Student: The target is a bacterial rhodanese-like domain protein: MKTIDLAALRAALASSGAAMLLEALPERYFREGHLPGAVHFPHDNVAARAAAVLPDRRARIVVYCASDTCKNSHQAAEELVRLGYEDVAVFVGGKKEWLAAGLPLETEVR

The starting binder is an antibody Fv: VH: QVQLVQSGAEVKKPGASVKVSCKASGYTFTHQDDNWVRQAPRQGLEWMGMIIDVLDTPRYAQKFKDRVTMTRDTSTSTVYMELSSLRSEDTAVYYCARENPIYSSEGGMRYWGQGTLVTVSS VL: DIVMTQTPLSLSVTPGQPASISCRSSESLLARNGKSELYWYLHKPGQPPQLLIYLASNRASGVPDRFSGSGSGTDFTLKISRVEAEDVGVYYCMQGIQILLTFGGGTKVEIK

Structure prediction before any mutation:
Amino acid sequence: MKTIDLAALRAALASSGAAMLLEALPERYFREGHLPGAVHFPHDNVAARAAAVLPDRRARIVVYCASDTCKNSHQAAEELVRLGYEDVAVFVGGKKEWLAAGLPLETEVR
Amino acid sequence: QVQLVQSGAEVKKPGASVKVSCKASGYTFTHQDDNWVRQAPRQGLEWMGMIIDVLDTPRYAQKFKDRVTMTRDTSTSTVYMELSSLRSEDTAVYYCARENPIYSSEGGMRYWGQGTLVTVSS
Amino acid sequence: DIVMTQTPLSLSVTPGQPASISCRSSESLLARNGKSELYWYLHKPGQPPQLLIYLASNRASGVPDRFSGSGSGTDFTLKISRVEAEDVGVYYCMQGIQILLTFGGGTKVEIK
């Protein structure tokens, strides 16, 4: 599974045509705070939601969850690859690494 | 299995503070949230607040936000709830409760301490 | 805050008979994954509360299959197909759709 580090993620989010950023955590944690621009994308409903949320199979996709011990992002990413998505990476450090770097969260629901 | 063991019963006067401890032992998982729930005599369960592990921050019910502080000490696997400016209506059994890990498909407050009776009497 | 309303406030049940408890929320508990963030707890005298049902309809580990949960969105039901003496206590619903958790007022179940 392809991974992306924090510096590369921040660069990807700053560019025009930015990556689709997906949070694979339960909804109440997404509502309490998520990475800027993230879309809630739980790992246990990927096949049912993928076409609606990610209509472009060639889009650049980054998936994250809580931390490097959280399996949800890898599971969601693997399912997306299996469904034919071409550019999928995992931000392994997750929400925890983002916060440890002093970076802000959003609370708006998407 | 996680076991949660709370500090013993306390008797306090109005206006004092109480600090209840909850020590986790046994096998634990990462990213579990810790809650405090109380029950006053002849009342229902009342959620007081939690520590959100992934955000490393507490959240409190509105009723208690000005009087409660929840903390944890990861080196001793212990969480604390401190309630200040005690009133007679704060007489209750106080429970710590730990949720299943945030990444589990099985949600809810799965693990409970034995409860701590706090009596506030003049 | 999300208000959780339980009915009835109490039930007196002949052993072996069914029981049904209703819970209604002031806002939808339906999450984007299609699951409702509704939980049921039993608080027996002298014991801490115990989790019975998570995500509206799933039995927690060790909970007998005579307990079942149903409902979605704002209206939920806990059913006990055959009430036993060990089921006596106060039943609470709880919402988990937001971090500020709230319990229902409780439904006392007694044997009579």

What does the site look like?

Tutor: Target Leu25, Pro26, Tyr29 and Ala66 offer a largely nonpolar surface, accompanied by charged residues including Glu27, Arg28, Arg31, Glu32 and Asp44. I label binder residues heavy or light, numbering sequentially along each chain. All structures and substitution effects here are computed predictions, not measurements. Each step is compared with the baseline, the best design so far.

Student: What does light R32H do in CDR-L1?

Tutor: Predicted binding is essentially unchanged, so the baseline stays. Light Arg32 forms a salt bridge with target Glu27 but sits near the positive Arg31. Histidine gives up both, hydrogen-bonds to Glu27 and rests against target Phe30. The losses and gains may cancel.

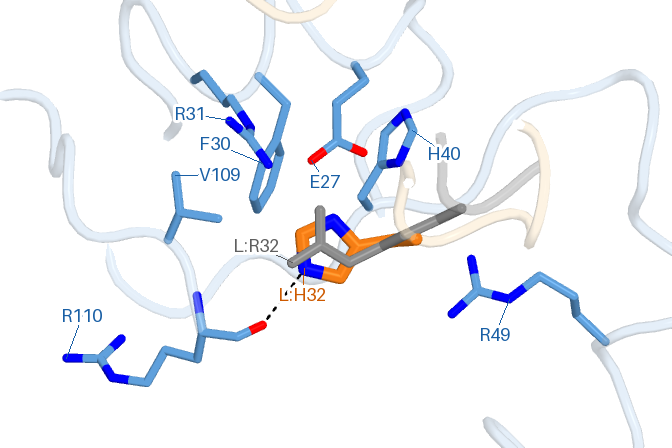
Light R32H near target Glu27, Phe30, Arg31 and His40, with the old side chain gray, the new one orange and target residues blue. Each close-up shows one of several predicted models, with close polar atoms joined by dashes; the description keeps to bonds found in a majority of the models.

Student: And light I99K, in CDR-L3?

Tutor: The modelled interaction gets weaker, and isoleucine stays. Light Ile99 lies against target Arg28, Tyr29 and Glu32. Lysine keeps only the Glu32 packing and brings a positive charge near Arg28. Lost packing and repulsion probably outweigh a new salt bridge between heavy Asp53 and target Lys96.

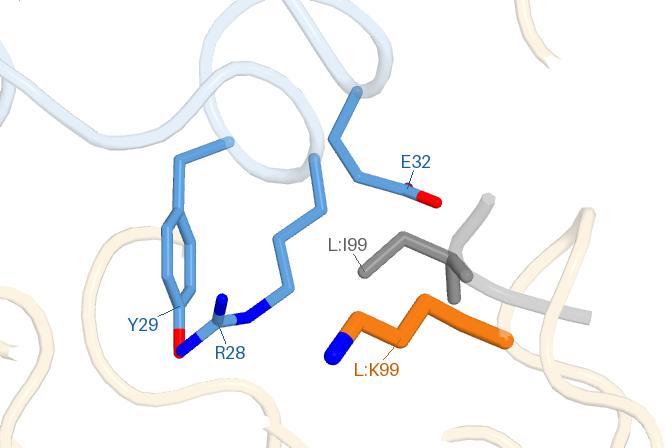
Light I99K with target Arg28, Tyr29 and Glu32.

Student: What about heavy V54F, in CDR-H2?

Tutor: Predicted affinity rises, making this the baseline. Valine contacts target Ala66, whereas phenylalanine also reaches Tyr29 and Lys95. Neighbouring heavy Leu55 gains contact with target Leu99. The larger ring seems to cover surface that valine cannot reach.

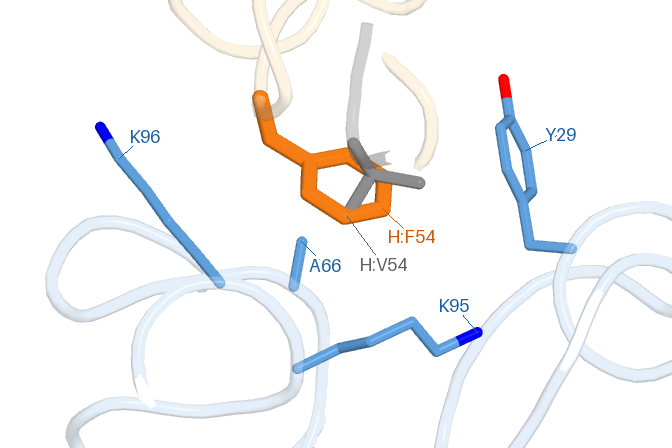
Heavy V54F with target Tyr29, Ala66, Lys95 and Lys96.

Student: How does light K35N fare?

Tutor: It leaves predicted binding about the same and is not kept. Light Lys35 in CDR-L1 forms a salt bridge with target Asp44, which asparagine only grazes. That charge pair apparently adds little, as can happen when water competes for both partners.

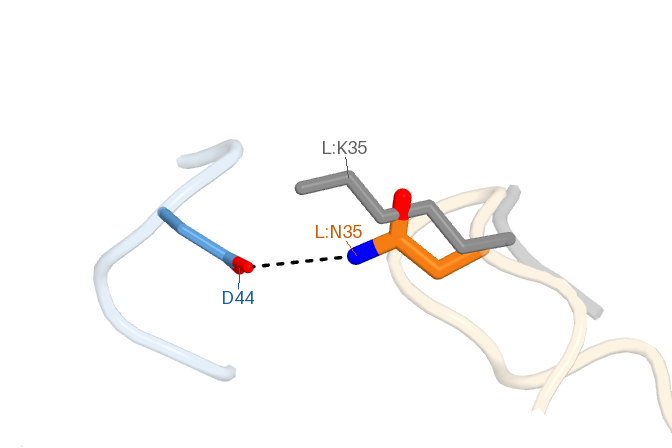
Light K35N beside target Asp44.

Student: What happens with light R32K?

Tutor: Predicted affinity holds level, so arginine remains. Both residues make a backbone hydrogen bond to target Glu27 and lean on His40. Lysine adds contact with target Pro42, to no evident benefit.

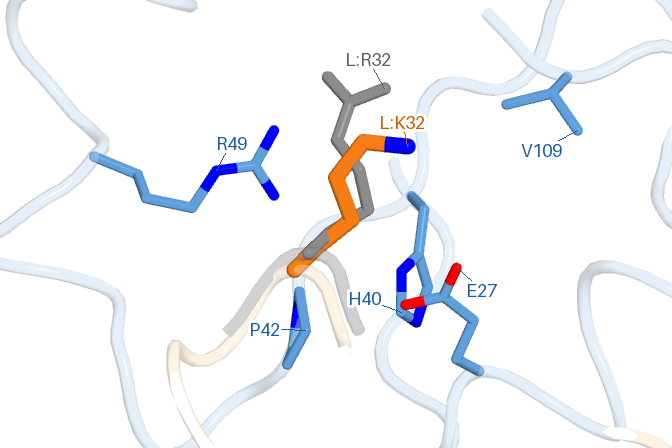
Light R32K with target Glu27, His40 and Pro42.

Student: And heavy P58A together with light E37D?

Tutor: The modelled interaction is about as strong as before, and neither is carried forward. Heavy position 58 in CDR-H2 has no consistent target contact with either residue. Light position 37 in CDR-L1 goes from no consistent contact to brushing target Glu27. Both appear peripheral.

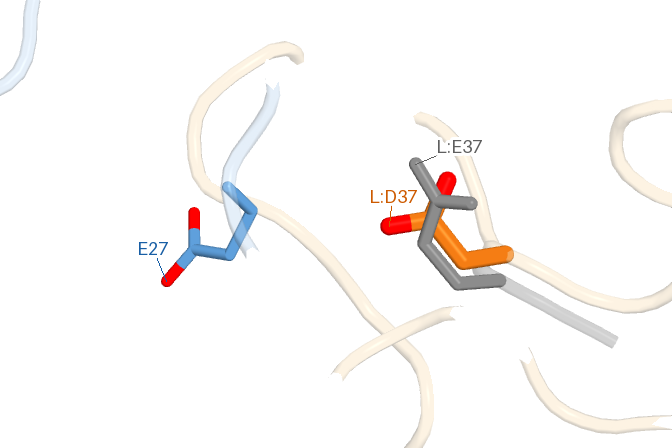
Light E37D near target Glu27.

Student: What comes of pairing heavy R59Y with light I99L?

Tutor: This step is predicted to weaken binding, so both are dropped. In CDR-H2, tyrosine still touches target Glu32 but cannot reproduce the salt bridge of heavy Arg59. Light Leu99 retains target Arg28 and Glu32 but loses Tyr29. Either loss could be responsible.

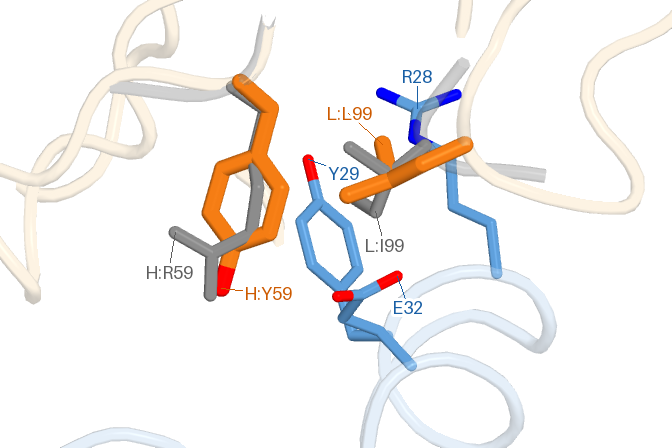
Light I99L and heavy R59Y with target Arg28, Tyr29 and Glu32.

Student: What does reversing a charge with light R32D do?

Tutor: Predicted binding is effectively unchanged, as is the baseline. Aspartate keeps the backbone hydrogen bond to target Glu27 while placing like charges close together. A new salt bridge with target Arg49 and hydrogen bonds to His40 and Asn45 may compensate.

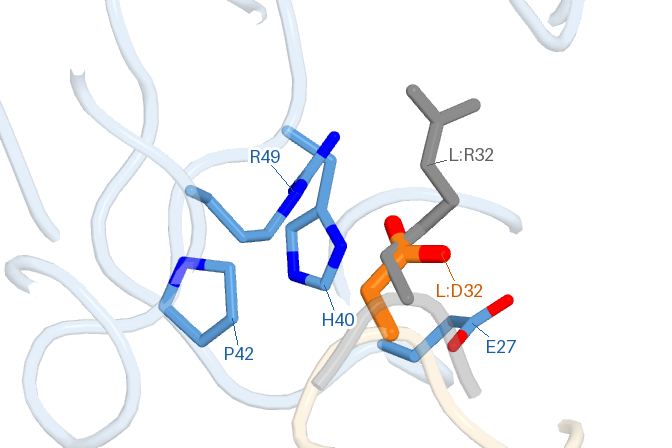
Light R32D with target Glu27, His40, Pro42 and Arg49.

Student: How about light S36T with light I97L?

Tutor: Predicted affinity falls, and the pair is set aside. Neither serine nor threonine at light position 36 steadily touches the target, and light Leu97 in CDR-L3 meets target Glu27 and Arg31 just as isoleucine does. The contacts do not explain the decline.

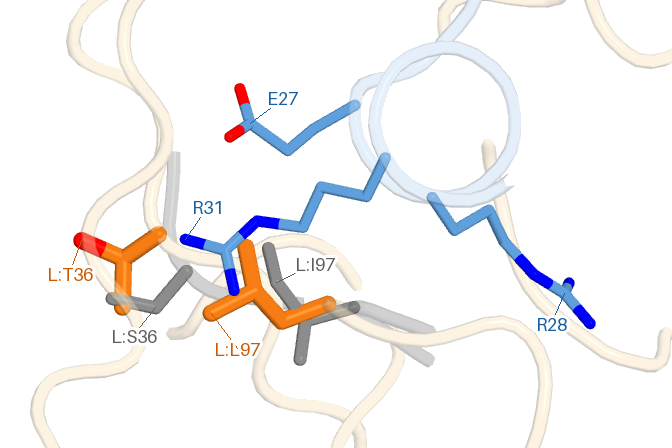
Light I97L and light S36T with target Glu27, Arg28 and Arg31.

Student: And light A31I, in CDR-L1?

Tutor: It is predicted to destabilize the complex, so alanine stays. Both side chains sit against target Glu27, but with isoleucine the neighbours lose contacts. Light Arg32 loses its backbone hydrogen bond to Glu27, light Ile97 its packing there, and light Asn33 its contact with target Pro42. The extra bulk probably nudges the loops away.

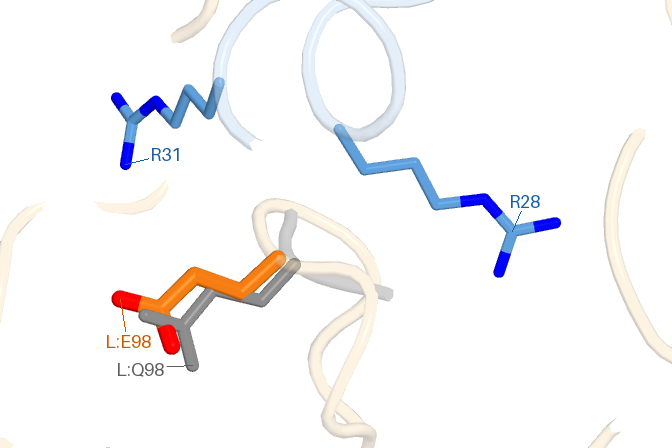
Light Q98E with target Arg28 and Arg31.

Student: Where does that leave the baseline?

Tutor: It still differs from the start only by heavy V54F. The step just before light A31I, light Q98E in CDR-L3, leaves predicted binding about the same and is not kept either. Glutamine only skims target Arg28, and glutamate only skims Arg28 and Arg31, apparently too loosely for its negative charge to help.

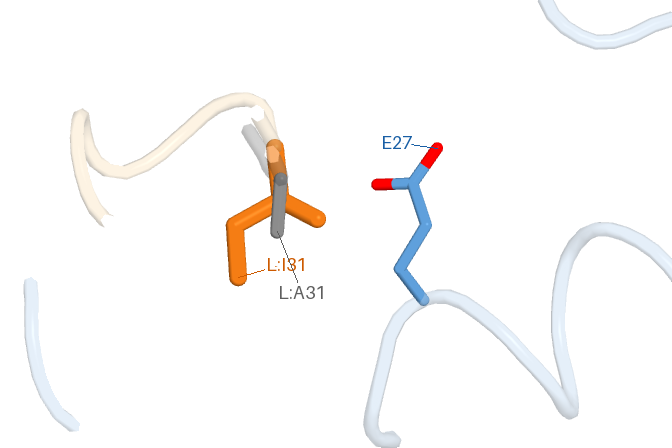
Light A31I beside target Glu27.

Student: What does heavy Y103D do in CDR-H3?

Tutor: The modelled interaction gets stronger, and this becomes the baseline. Tyrosine has only marginal contact with target His43 and Asn72. Aspartate is similarly loose but also approaches target Lys71. Attraction to that lysine is plausible, though no salt bridge appears and the contacts do not settle the cause.

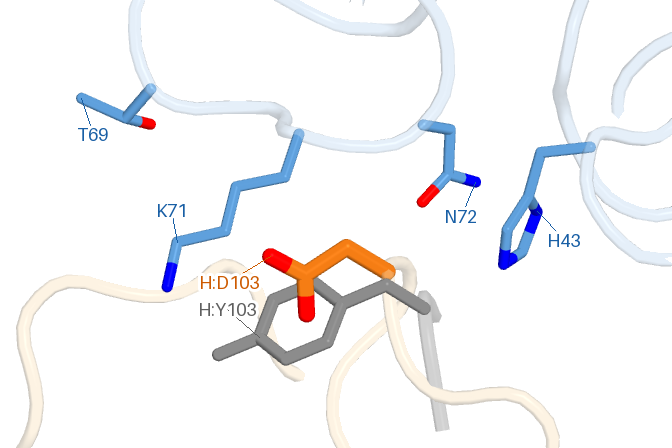
Heavy Y103D with target His43, Thr69, Lys71 and Asn72.

Student: And heavy D33S with light R32T?

Tutor: Predicted binding is improved, and both join the baseline. In CDR-H1, heavy Asp33 hydrogen-bonds to target Tyr29. Serine hardly reaches that ring, but heavy Met50 and heavy Leu55 now settle against it. Light Thr32 keeps the backbone bond to target Glu27, replaces arginine's salt bridge with hydrogen bonds to Glu27 and His40, and removes a positive charge near Arg31. Either substitution, or both, could account for the gain.

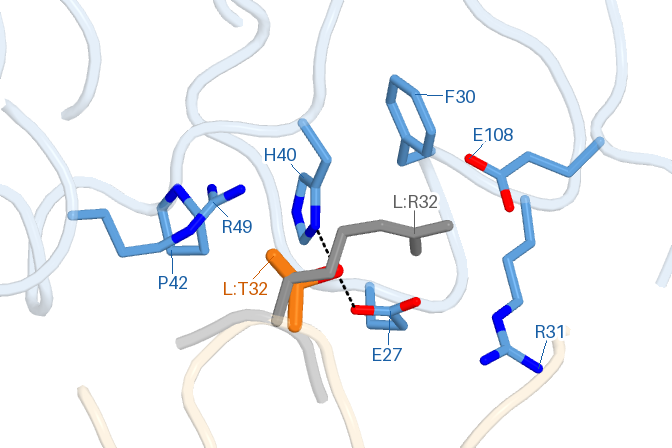
Light R32T with target Glu27, Arg31, His40 and Arg49.

Student: What about light L30W, in CDR-L1?

Tutor: Predicted affinity stays about where it is, and leucine remains. Both side chains merely graze target Arg31, so the larger ring seems to find nothing more to cover.

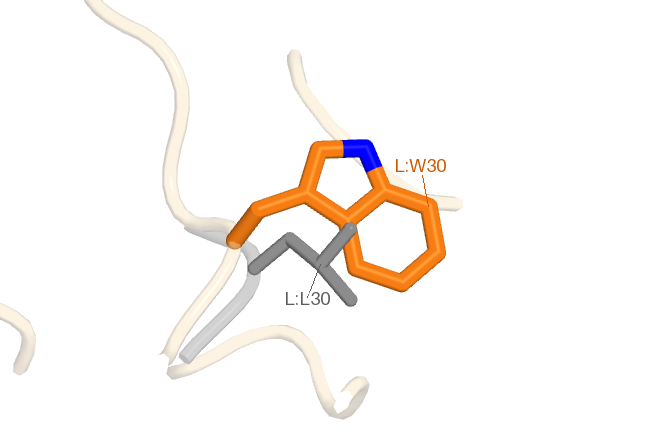
Light L30W, with no target residue close enough to be drawn.

Student: How does heavy I102F fare alongside light I97L?

Tutor: Predicted binding is sharply reduced, and neither is kept. Heavy Ile102 in CDR-H3 rests on target Leu25 and Pro26. Phenylalanine keeps Leu25 but trades Pro26 for Ala66 and Cys70, which heavy His31 stops contacting. Meanwhile, light Leu97 loses isoleucine's packing against target Glu27 and Arg31. The ring may crowd its neighbours, but light I97L also appears in an earlier unfavorable pair, so the blame cannot be assigned.

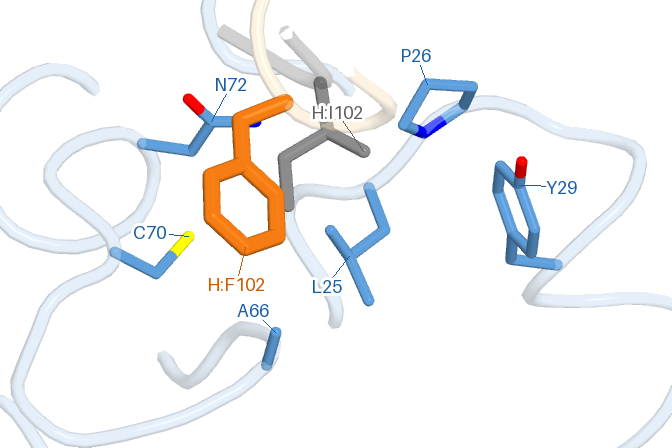
Heavy I102F with target Leu25, Pro26, Ala66 and Cys70.

Student: And heavy M50W, in CDR-H2?

Tutor: The modelled interaction weakens, so methionine stays. Both residues contact target Tyr29, but with tryptophan, heavy Arg59 loses its packing against target Glu32. A rigid, bulky ring may fit here less easily than a flexible chain.

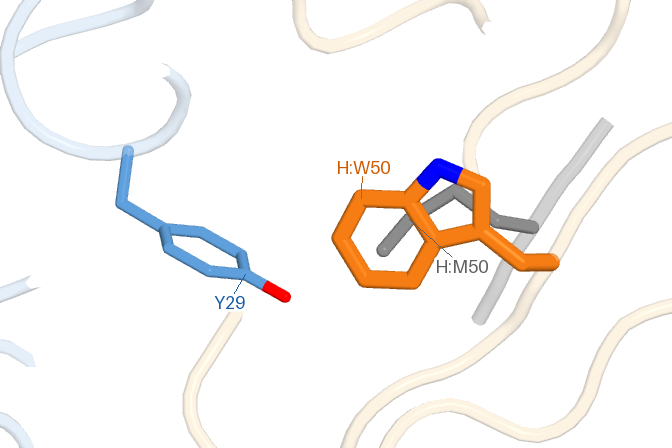
Heavy M50W beside target Tyr29.

Student: Which design is best overall?

Tutor: The one carrying heavy D33S, heavy V54F, heavy Y103D and light R32T. Its predicted binding is far stronger than the starting design's, and its interface is modelled with confidence. Its sequence is: VH: QVQLVQSGAEVKKPGASVKVSCKASGYTFTHQSDNWVRQAPRQGLEWMGMIIDFLDTPRYAQKFKDRVTMTRDTSTSTVYMELSSLRSEDTAVYYCARENPIDSSEGGMRYWGQGTLVTVSS VL: DIVMTQTPLSLSVTPGQPASISCRSSESLLATNGKSELYWYLHKPGQPPQLLIYLASNRASGVPDRFSGSGSGTDFTLKISRVEAEDVGVYYCMQGIQILLTFGGGTKVEIK

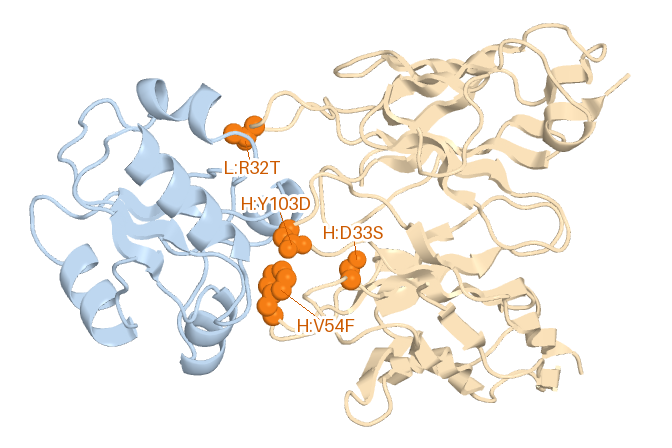
The whole final complex, with the target pale blue, the binder pale orange and side chains that differ from the start as orange spheres.

Student: So what does this target want from a binder?

Tutor: The predictions favor well-fitted nonpolar side chains around target Leu25, Pro26, Tyr29 and Ala66. Heavy Phe54 supplies an aromatic ring, supported by heavy Met50, Ile52, Leu55 and Ile102 and by light Ile99. Beside target Glu27, they favor a small light Ala31 and keeping light Ile97, although the latter is only changed in pairs.

Around that core, heavy Arg59 pairs with target Glu32, and heavy Glu99, never varied, with target Arg28. Aspartate is preferred to tyrosine at heavy position 103. Light position 32 accepts varied polar side chains, all retaining the backbone bond to target Glu27, with threonine favored in combination with heavy Ser33. The salt bridge to target Asp44 appears dispensable.

The predictions argue against lysine at light position 99, near target Arg28, and against extra bulk at light position 31, heavy position 50 and possibly heavy position 102. A larger side chain seems to help only where it reaches new target surface without displacing its neighbours.